The target is the transcriptional regulator MntR from Methanomicrobiales: MDPIPQASYNHRLTMKEEDYLEAILNVSLTKGYAKSRDVAVELDVGPSSVGEMFAKLDKKGLVVYRKYEGVTLTESGRIIAEQVKFRHDVLVEFLEMVGVPGDIANKDACFMEHELSTVTIQKIREFVAAKKQK

The starting binder is a nanobody of 121 residues: QVQLVESGGGLVQAGGSLRLSCAASGFDLSGFSTRWYRQAPGKEREWVAAINAFSGKTYYADSVKGRFTISRDNAKNTVYLQMNSLKPEDTAVYYCNVFQLSDNSEILDYWGQGTQVTVSA

In silico complex, binder last:
Amino acid sequence: MDPIPQASYNHRLTMKEEDYLEAILNVSLTKGYAKSRDVAVELDVGPSSVGEMFAKLDKKGLVVYRKYEGVTLTESGRIIAEQVKFRHDVLVEFLEMVGVPGDIANKDACFMEHELSTVTIQKIREFVAAKKQK
Amino acid sequence: QVQLVESGGGLVQAGGSLRLSCAASGFDLSGFSTRWYRQAPGKEREWVAAINAFSGKTYYADSVKGRFTISRDNAKNTVYLQMNSLKPEDTAVYYCNVFQLSDNSEILDYWGQGTQVTVSA
């Protein structure tokens, strides 16, 4: 036996799915789970949209969804959510450093994080870190 | 060519220690989240530990918390699992896994071949 496992997961996430995972992580910080209403408020979306997305993410193995209660992140979902949040936080910090007000920086970071490559985010992070040490 | 190779498995008495290694080639591990899974005969594969790509934050399954430590050596492009206070129920094939959202929003889910850990009573 010697199959080298090249388990490729050809599952693509939409920008909206990424936003939901980030929101679930943010809402979950205190209790370890996210209620549907809190996610709806965080994302400014309707309750039916939240339920539909929770079910989709559950099917993908990224959350555990309990209808009428909310969701918890799976360990796979947490990894993805934290990756998205990390990209968001790096970009917010950069935008604020160049003078963009916090609420605008947050909104613009949301758009940028879906489009920028990992290399670009890494370079921005290095720039921010170097600037803070001066 | 992306490759993950686990090593460090073997036979050890209960209460003993082992350190597993997961060496990567063809890509830089520091940019990827890395996980350890294990599978005992006749059982489903279960998650053991993870280290995040960017923050370096670590997570553990309850069954190993306090006994196992995941770490990363970027200079050697290797992730480790230090396993202390080993118990017979820790006997399994241990797998290294890279799990990451790509720049194309695809989930990358790569596995190594596994290394056998056997803990005798």

The site has two main parts. A target helix carrying E75, S76, I79, I80, E82, Q83 and F86 meets all three CDR loops and some framework. Nearby, the target's N-terminal stretch around Y9 to L13 runs alongside CDR3, which also reaches target T118. Numbering is sequential along each chain, not by an antibody scheme. Mutated residues are always the binder's, and the residues they touch are the target's. All structures here are predicted, and every verdict on binding is computed from them rather than measured. Each mutant is built from and compared with the best design so far, the incumbent.

What happens when CDR3 takes Q to R at position 100, N to S at 104, E to Y at 106 and D to E at 109? E106 forms a salt bridge with target R12, while the other three only graze the target. The mutant ranks far lower, and the starting design stays. Y106 lies against Y9 and R12 without the salt bridge, and binder I107 loses its packing with L13 and L62. That lost nonpolar contact may matter, but no single mutation can be blamed.

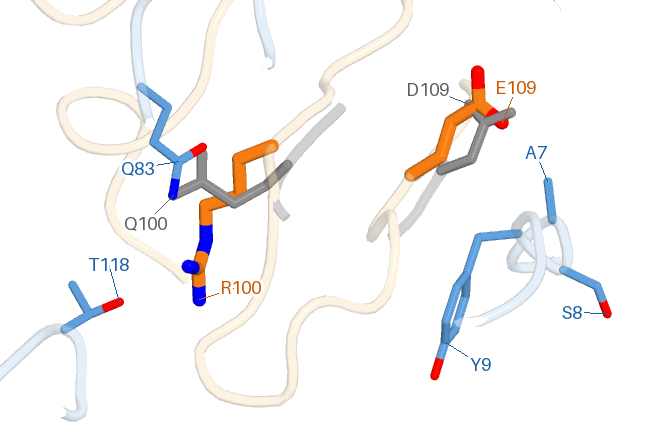
D to E at 109 and Q to R at 100 near target S8, Q83 and T118, with old side chains gray, new ones orange and target residues blue. These views use one predicted model apiece and draw its polar contacts as dashes; a bond that most other predictions lack is treated as absent in the text.

How does N to M at position 52 fare? This CDR2 asparagine hydrogen bonds to target E82. Methionine ranks higher, and the mutant becomes the incumbent. M52 rests against I79, E82 and Q83, so covering the helix with a flexible, nonpolar side chain seems worth more than the hydrogen bond. In CDR1, binder F27 also gains contact with target I4, and F32 with P3 and I4.

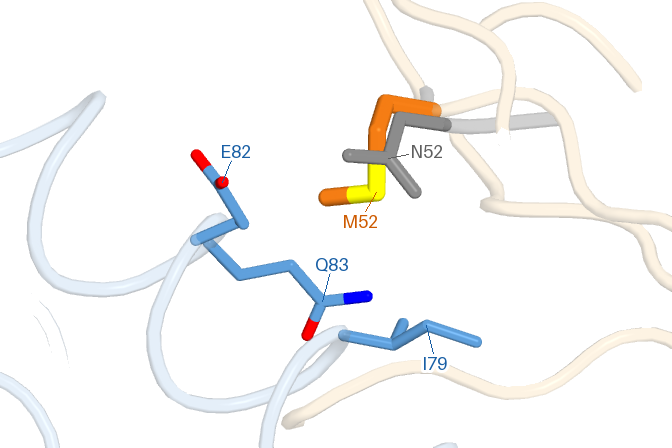
N to M at 52, with target I79, E82 and Q83.

What about G to Y at position 31, where CDR1 has no steady contact with the target? The ranking hardly moves, so the mutation is not kept. Y31 reaches V119 and Q122, but binder F32 lets go of target P3, and the gain and loss may cancel.

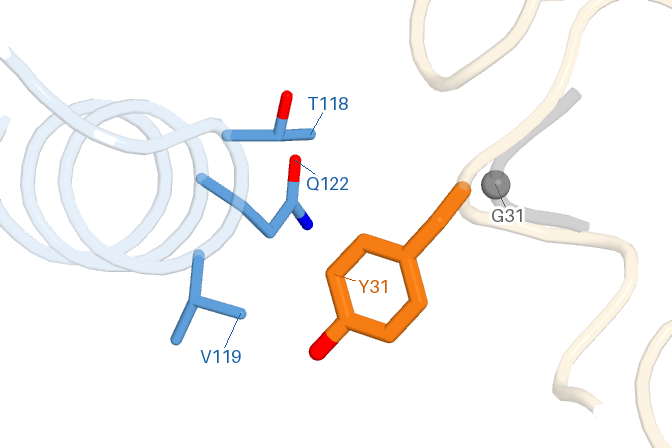
G to Y at 31, with target T118, V119 and Q122.

What follows from K to N at position 57, F to I at 99 and I to Y at 107? In CDR2, K57 forms a salt bridge with target E82. In CDR3, F99 covers S76, I79 and I80, while I107 nestles against L13, L62 and I80. This mutant ranks far lower and is dropped. Its placement on the target is too uncertain to read contacts from, so the cause stays open.

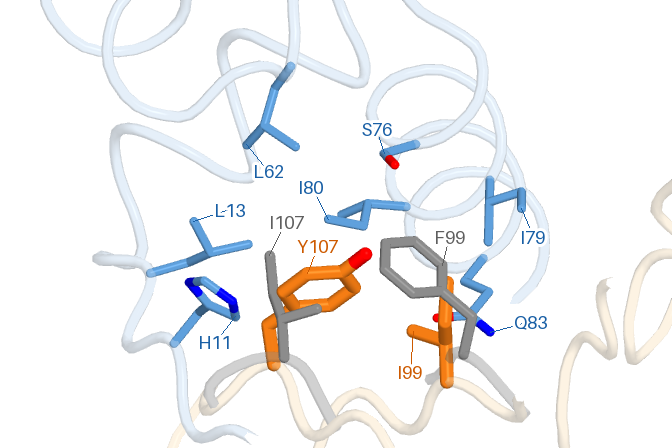
I to Y at 107 and F to I at 99, with target L13, L62, I79 and I80.

Does S to G at position 105 change anything? This CDR3 serine hydrogen bonds to target E18 and pairs its backbone with that of L13. The two designs rank about level, and the incumbent stays. Glycine keeps the backbone bond and gives up the one to E18, which suggests that the hydroxyl is dispensable.

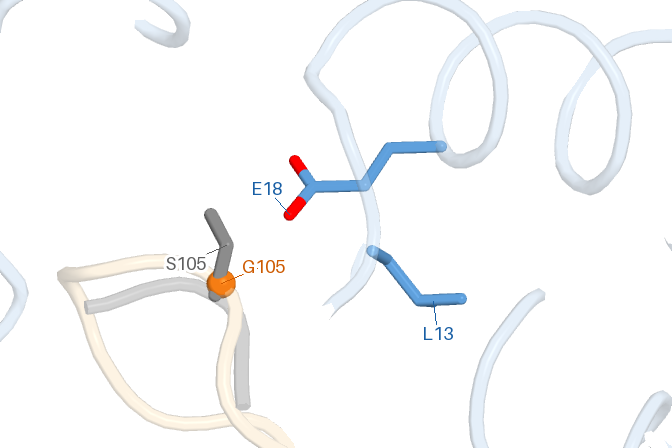
S to G at 105, with target L13 and E18.

Where do A to L at position 50, F to L at 54, S to H at 105 and Y to S at 110 leave the design? In CDR2, A50 touches target I79, and F54 touches F86, T118 and Q122. In CDR3, S105 bonds to L13 and E18, and Y110 lies on I4, Q6 and A7. The rank is essentially unchanged, and none is carried forward. H105 adds contact with H114 and S110 bonds to the backbone of I4, but L54 loses T118 and two hydrogen bonds to target Q83 disappear. These trades may offset one another.

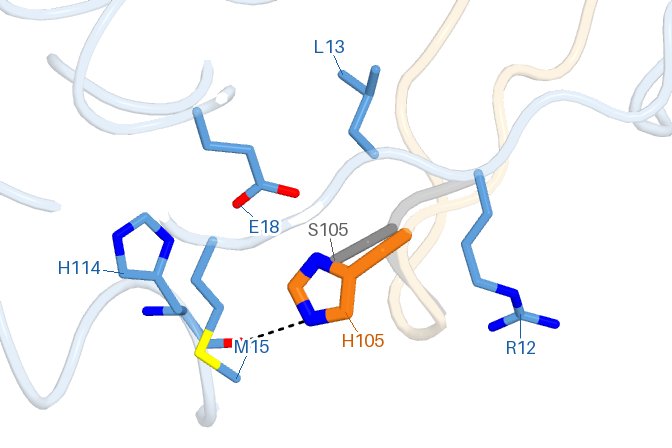
S to H at 105, with target L13, E18 and H114.

What comes of K to R at position 57, F to I at 99 and S to G at 105? K57 pairs with target E82, F99 covers S76, I79 and I80, and S105 bonds to L13 and E18. The result ranks far below the incumbent. The pose shifts, R57 finds no steady partner, I99 no longer reaches S76, and CDR1 leaves target P3 and I4. Since G105 alone is tolerated, suspicion falls on the lost salt bridge or the lost ring.

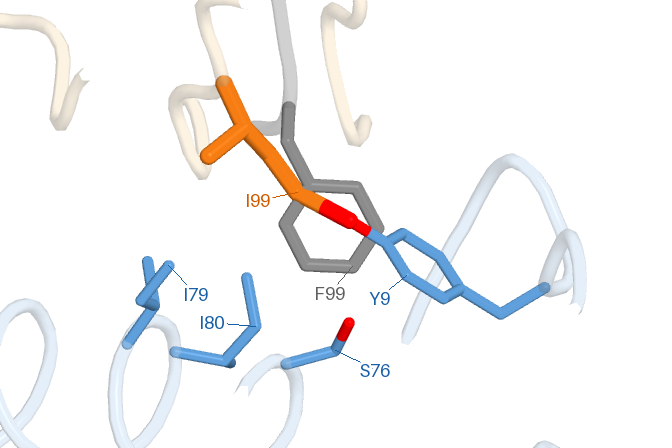
F to I at 99, with target Y9, S76, I79 and I80.

How does the design respond to Y to F at position 59, L to T at 101, N to D at 104 and Y to D at 110? Y59 in CDR2 leans on target R78 and hydrogen bonds to E82. In CDR3, L101 sits against L13, E18 and I80, the N104 backbone bonds to R12, and Y110 covers I4, Q6 and A7. The mutant ranks much lower and is discarded. No reliable pose emerges, though stripping nonpolar surface while adding two negative charges is a plausible cause.

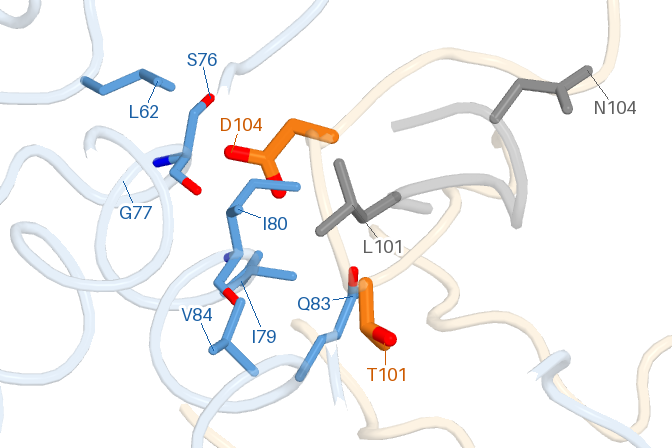
L to T at 101 and N to D at 104, laid onto the incumbent's pose, with target L62, I79, I80 and Q83.

What is the effect of F to Y at position 54, S to T at 55 and F to L at 99? F54 and S55 both touch target F86, with F54 also reaching T118 and Q122, and F99 covers S76, I79 and I80. This combination ranks lower, leaving the incumbent in place. Y54 retains only F86, T55 has no steady contact, and CDR1 loses target P3 and I4, although L99 keeps its partners. Thinner packing may explain the drop, but the mutations cannot be separated here.

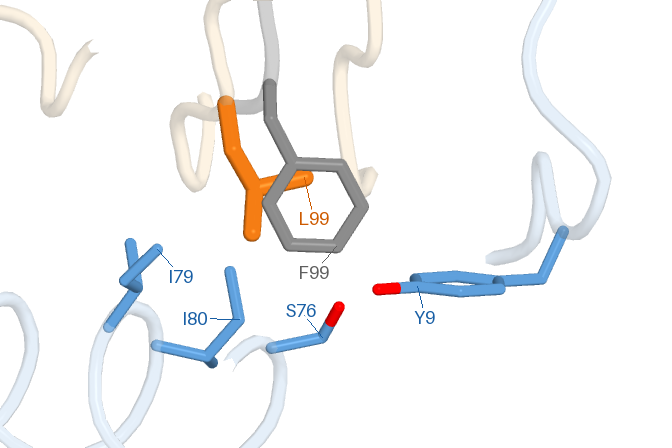
F to L at 99, with target Y9, S76, I79 and I80.

And Q to R at position 100, S to G at 105 and D to E at 109? In the incumbent, Q100 hydrogen bonds to target Q83, S105 to L13 and E18, and D109 to N10 and the backbone of S8. The mutant falls far down the ranking and is set aside. With no dependable pose, contacts offer no explanation, though the tolerance of G105 points toward position 100 or 109.

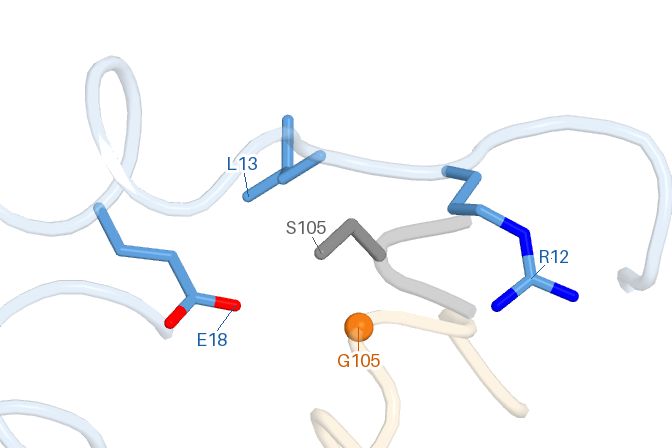
S to G at 105, with target R12, L13 and E18.

What does D to E at position 109 do alone? The aspartate ties CDR3 to the target strand at S8 and N10. Glutamate ranks far lower and is not kept. E109 makes neither hydrogen bond and merely brushes Q6, A7 and S8, while CDR1 loses target P3 and I4. The charge is the same, so one extra methylene probably spoils the fit along the strand. This could account for both earlier mutants containing E109.

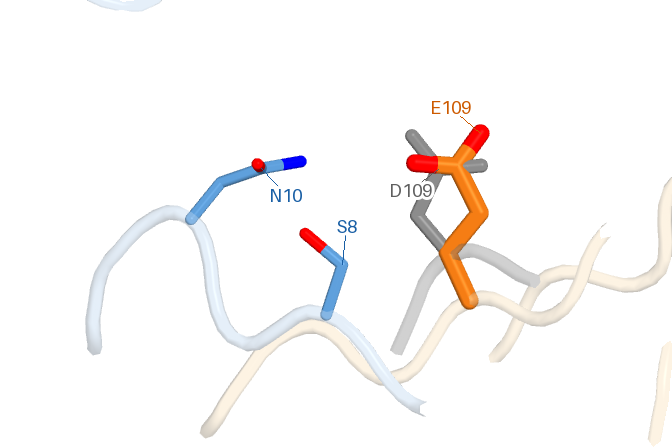
D to E at 109, with target S8 and N10.

How do R to Y at position 35, I to F at 107 and D to L at 109 compare? R35 in CDR1 bonds to target S76 and touches I79, while I107 and D109 pair with the target strand. The mutant ranks lower, so the incumbent holds. The nanobody docks differently, with Y35 on E82, F107 on Q83, F86 and R87, and L109 on I79. These helix contacts apparently do not make up for the original arrangement.

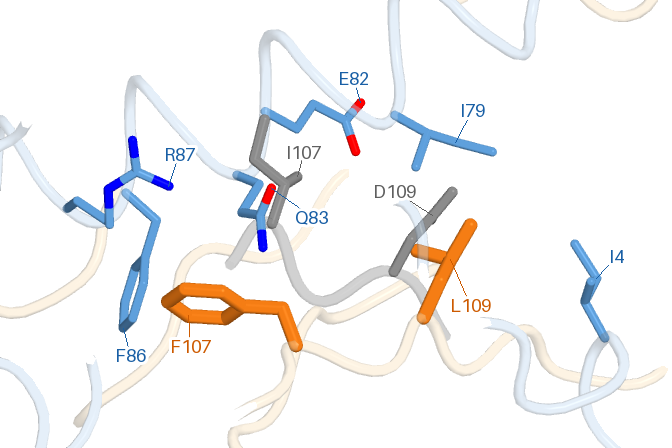
I to F at 107 and D to L at 109, with the incumbent laid onto the mutant's pose near target I79, Q83, F86 and R87.

What about F to L at position 99 by itself? The ring covers target S76, I79 and I80, and the backbone bonds to Q83. Leucine ranks far lower, and phenylalanine stays. L99 has the same partners, so its own contacts do not explain the result, but binder F27 and F32 lose the target's N-terminus. The larger ring may support the surrounding loops in a way that leucine, and perhaps isoleucine, cannot.

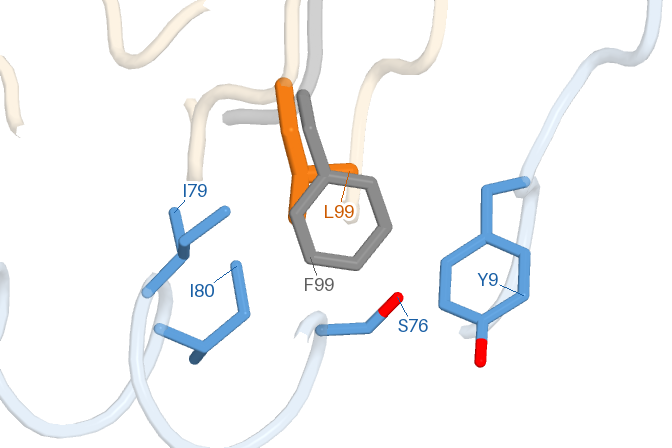
F to L at 99, beside target Y9, S76, I79 and I80.

What results from L to I at position 29, G to Y at 31, S to A at 33 and E to Y at 106? In CDR1, L29 and G31 have no steady contacts, and S33 bonds to target Q83. E106 touches Y9 and forms a salt bridge with R12. This mutant ranks higher, and all four mutations carry forward. Y31 lies on T118, V119 and Q122, Y106 on Y9 and R12, A33 grazes I79, and I29 still lacks a partner. Added aromatic surface may outweigh the lost polar bonds, but Y31 alone makes no clear difference, so credit belongs to the set.

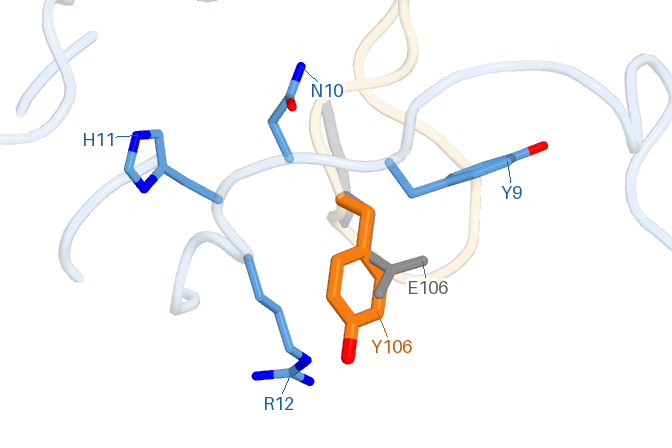
E to Y at 106, with target Y9, N10, H11 and R12.

How do S to T at position 55, Q to R at 100 and I to L at 107 fare? S55 now has no steady contact, Q100 bonds to target Q83, and I107 pairs with the backbone of N10 and H11 while touching L13 and L62. The mutant ranks higher and takes over as incumbent. T55 meets F86, R100 forms a salt bridge with D2 and a hydrogen bond with T118, and L107 keeps the pairing while adding packing on H11 and I80. Any of these may contribute. The earlier mutants with R100 both carry E109, a reminder that a mutation can be misjudged by its company.

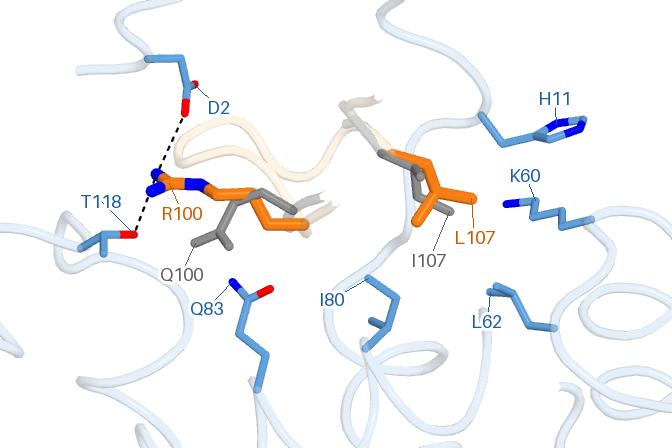
I to L at 107 and Q to R at 100, with target D2, H11, L62, I80 and T118.

What happens with F to S at position 54, Y to E at 106 and L to H at 107? F54 covers target F86, T118 and Q122, Y106 lies on Y9 and R12, and L107 sits among H11, L13, L62 and I80. The mutant ranks far lower and is rejected. It cannot be placed with confidence, but making three packing side chains smaller or more polar probably removes too much nonpolar contact.

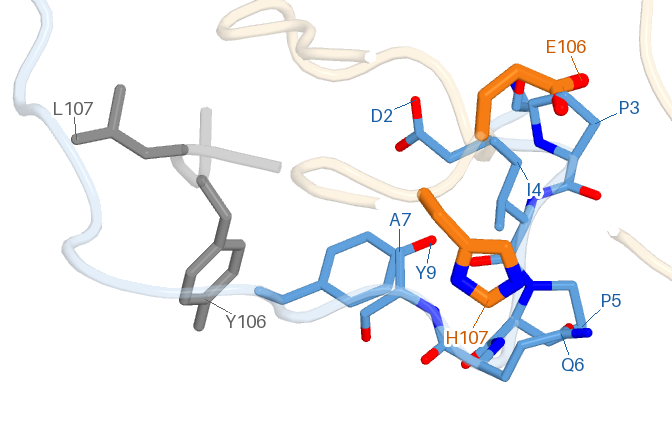
L to H at 107 and Y to E at 106, laid onto the incumbent's pose, with target M1 to A7 and Y9.

The best design overall carries I29, Y31, A33, M52, T55, R100, Y106 and L107, ranks far higher than the start, and has a confidently predicted interface: QVQLVESGGGLVQAGGSLRLSCAASGFDISYFATRWYRQAPGKEREWVAAIMAFTGKTYYADSVKGRFTISRDNAKNTVYLQMNSLKPEDTAVYYCNVFRLSDNSYLLDYWGQGTQVTVSA

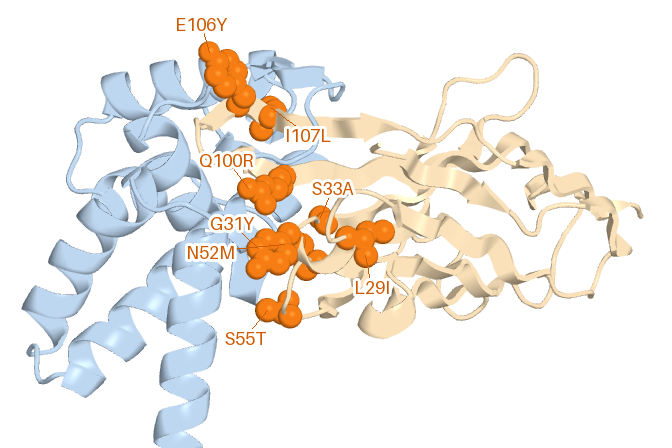
The whole final complex, with the target pale blue, the binder pale orange and side chains that differ from the start as orange spheres.

The predictions favor a binder that covers the target helix around I79 and I80 with nonpolar side chains while pairing CDR3 with the target's N-terminal strand. The clearest evidence, from single mutations, is for methionine over asparagine at binder position 52, phenylalanine over leucine at 99 and aspartate over glutamate at 109. Combined mutations give weaker support to an aliphatic residue at 107, tyrosines at 31 and 106, and an arginine at 100 that reaches target D2. The best model also retains packing by binder F54 and L101, and polar contacts from K57 and Y59 to target E82. Position 105 is more permissive, keeping its backbone bond as serine, glycine or histidine. For predicted binding, avoid shrinking the ring at 99, lengthening the acid at 109, or making several packing residues polar at once, and be wary of rings at 107, which appear only in lower-ranking combinations.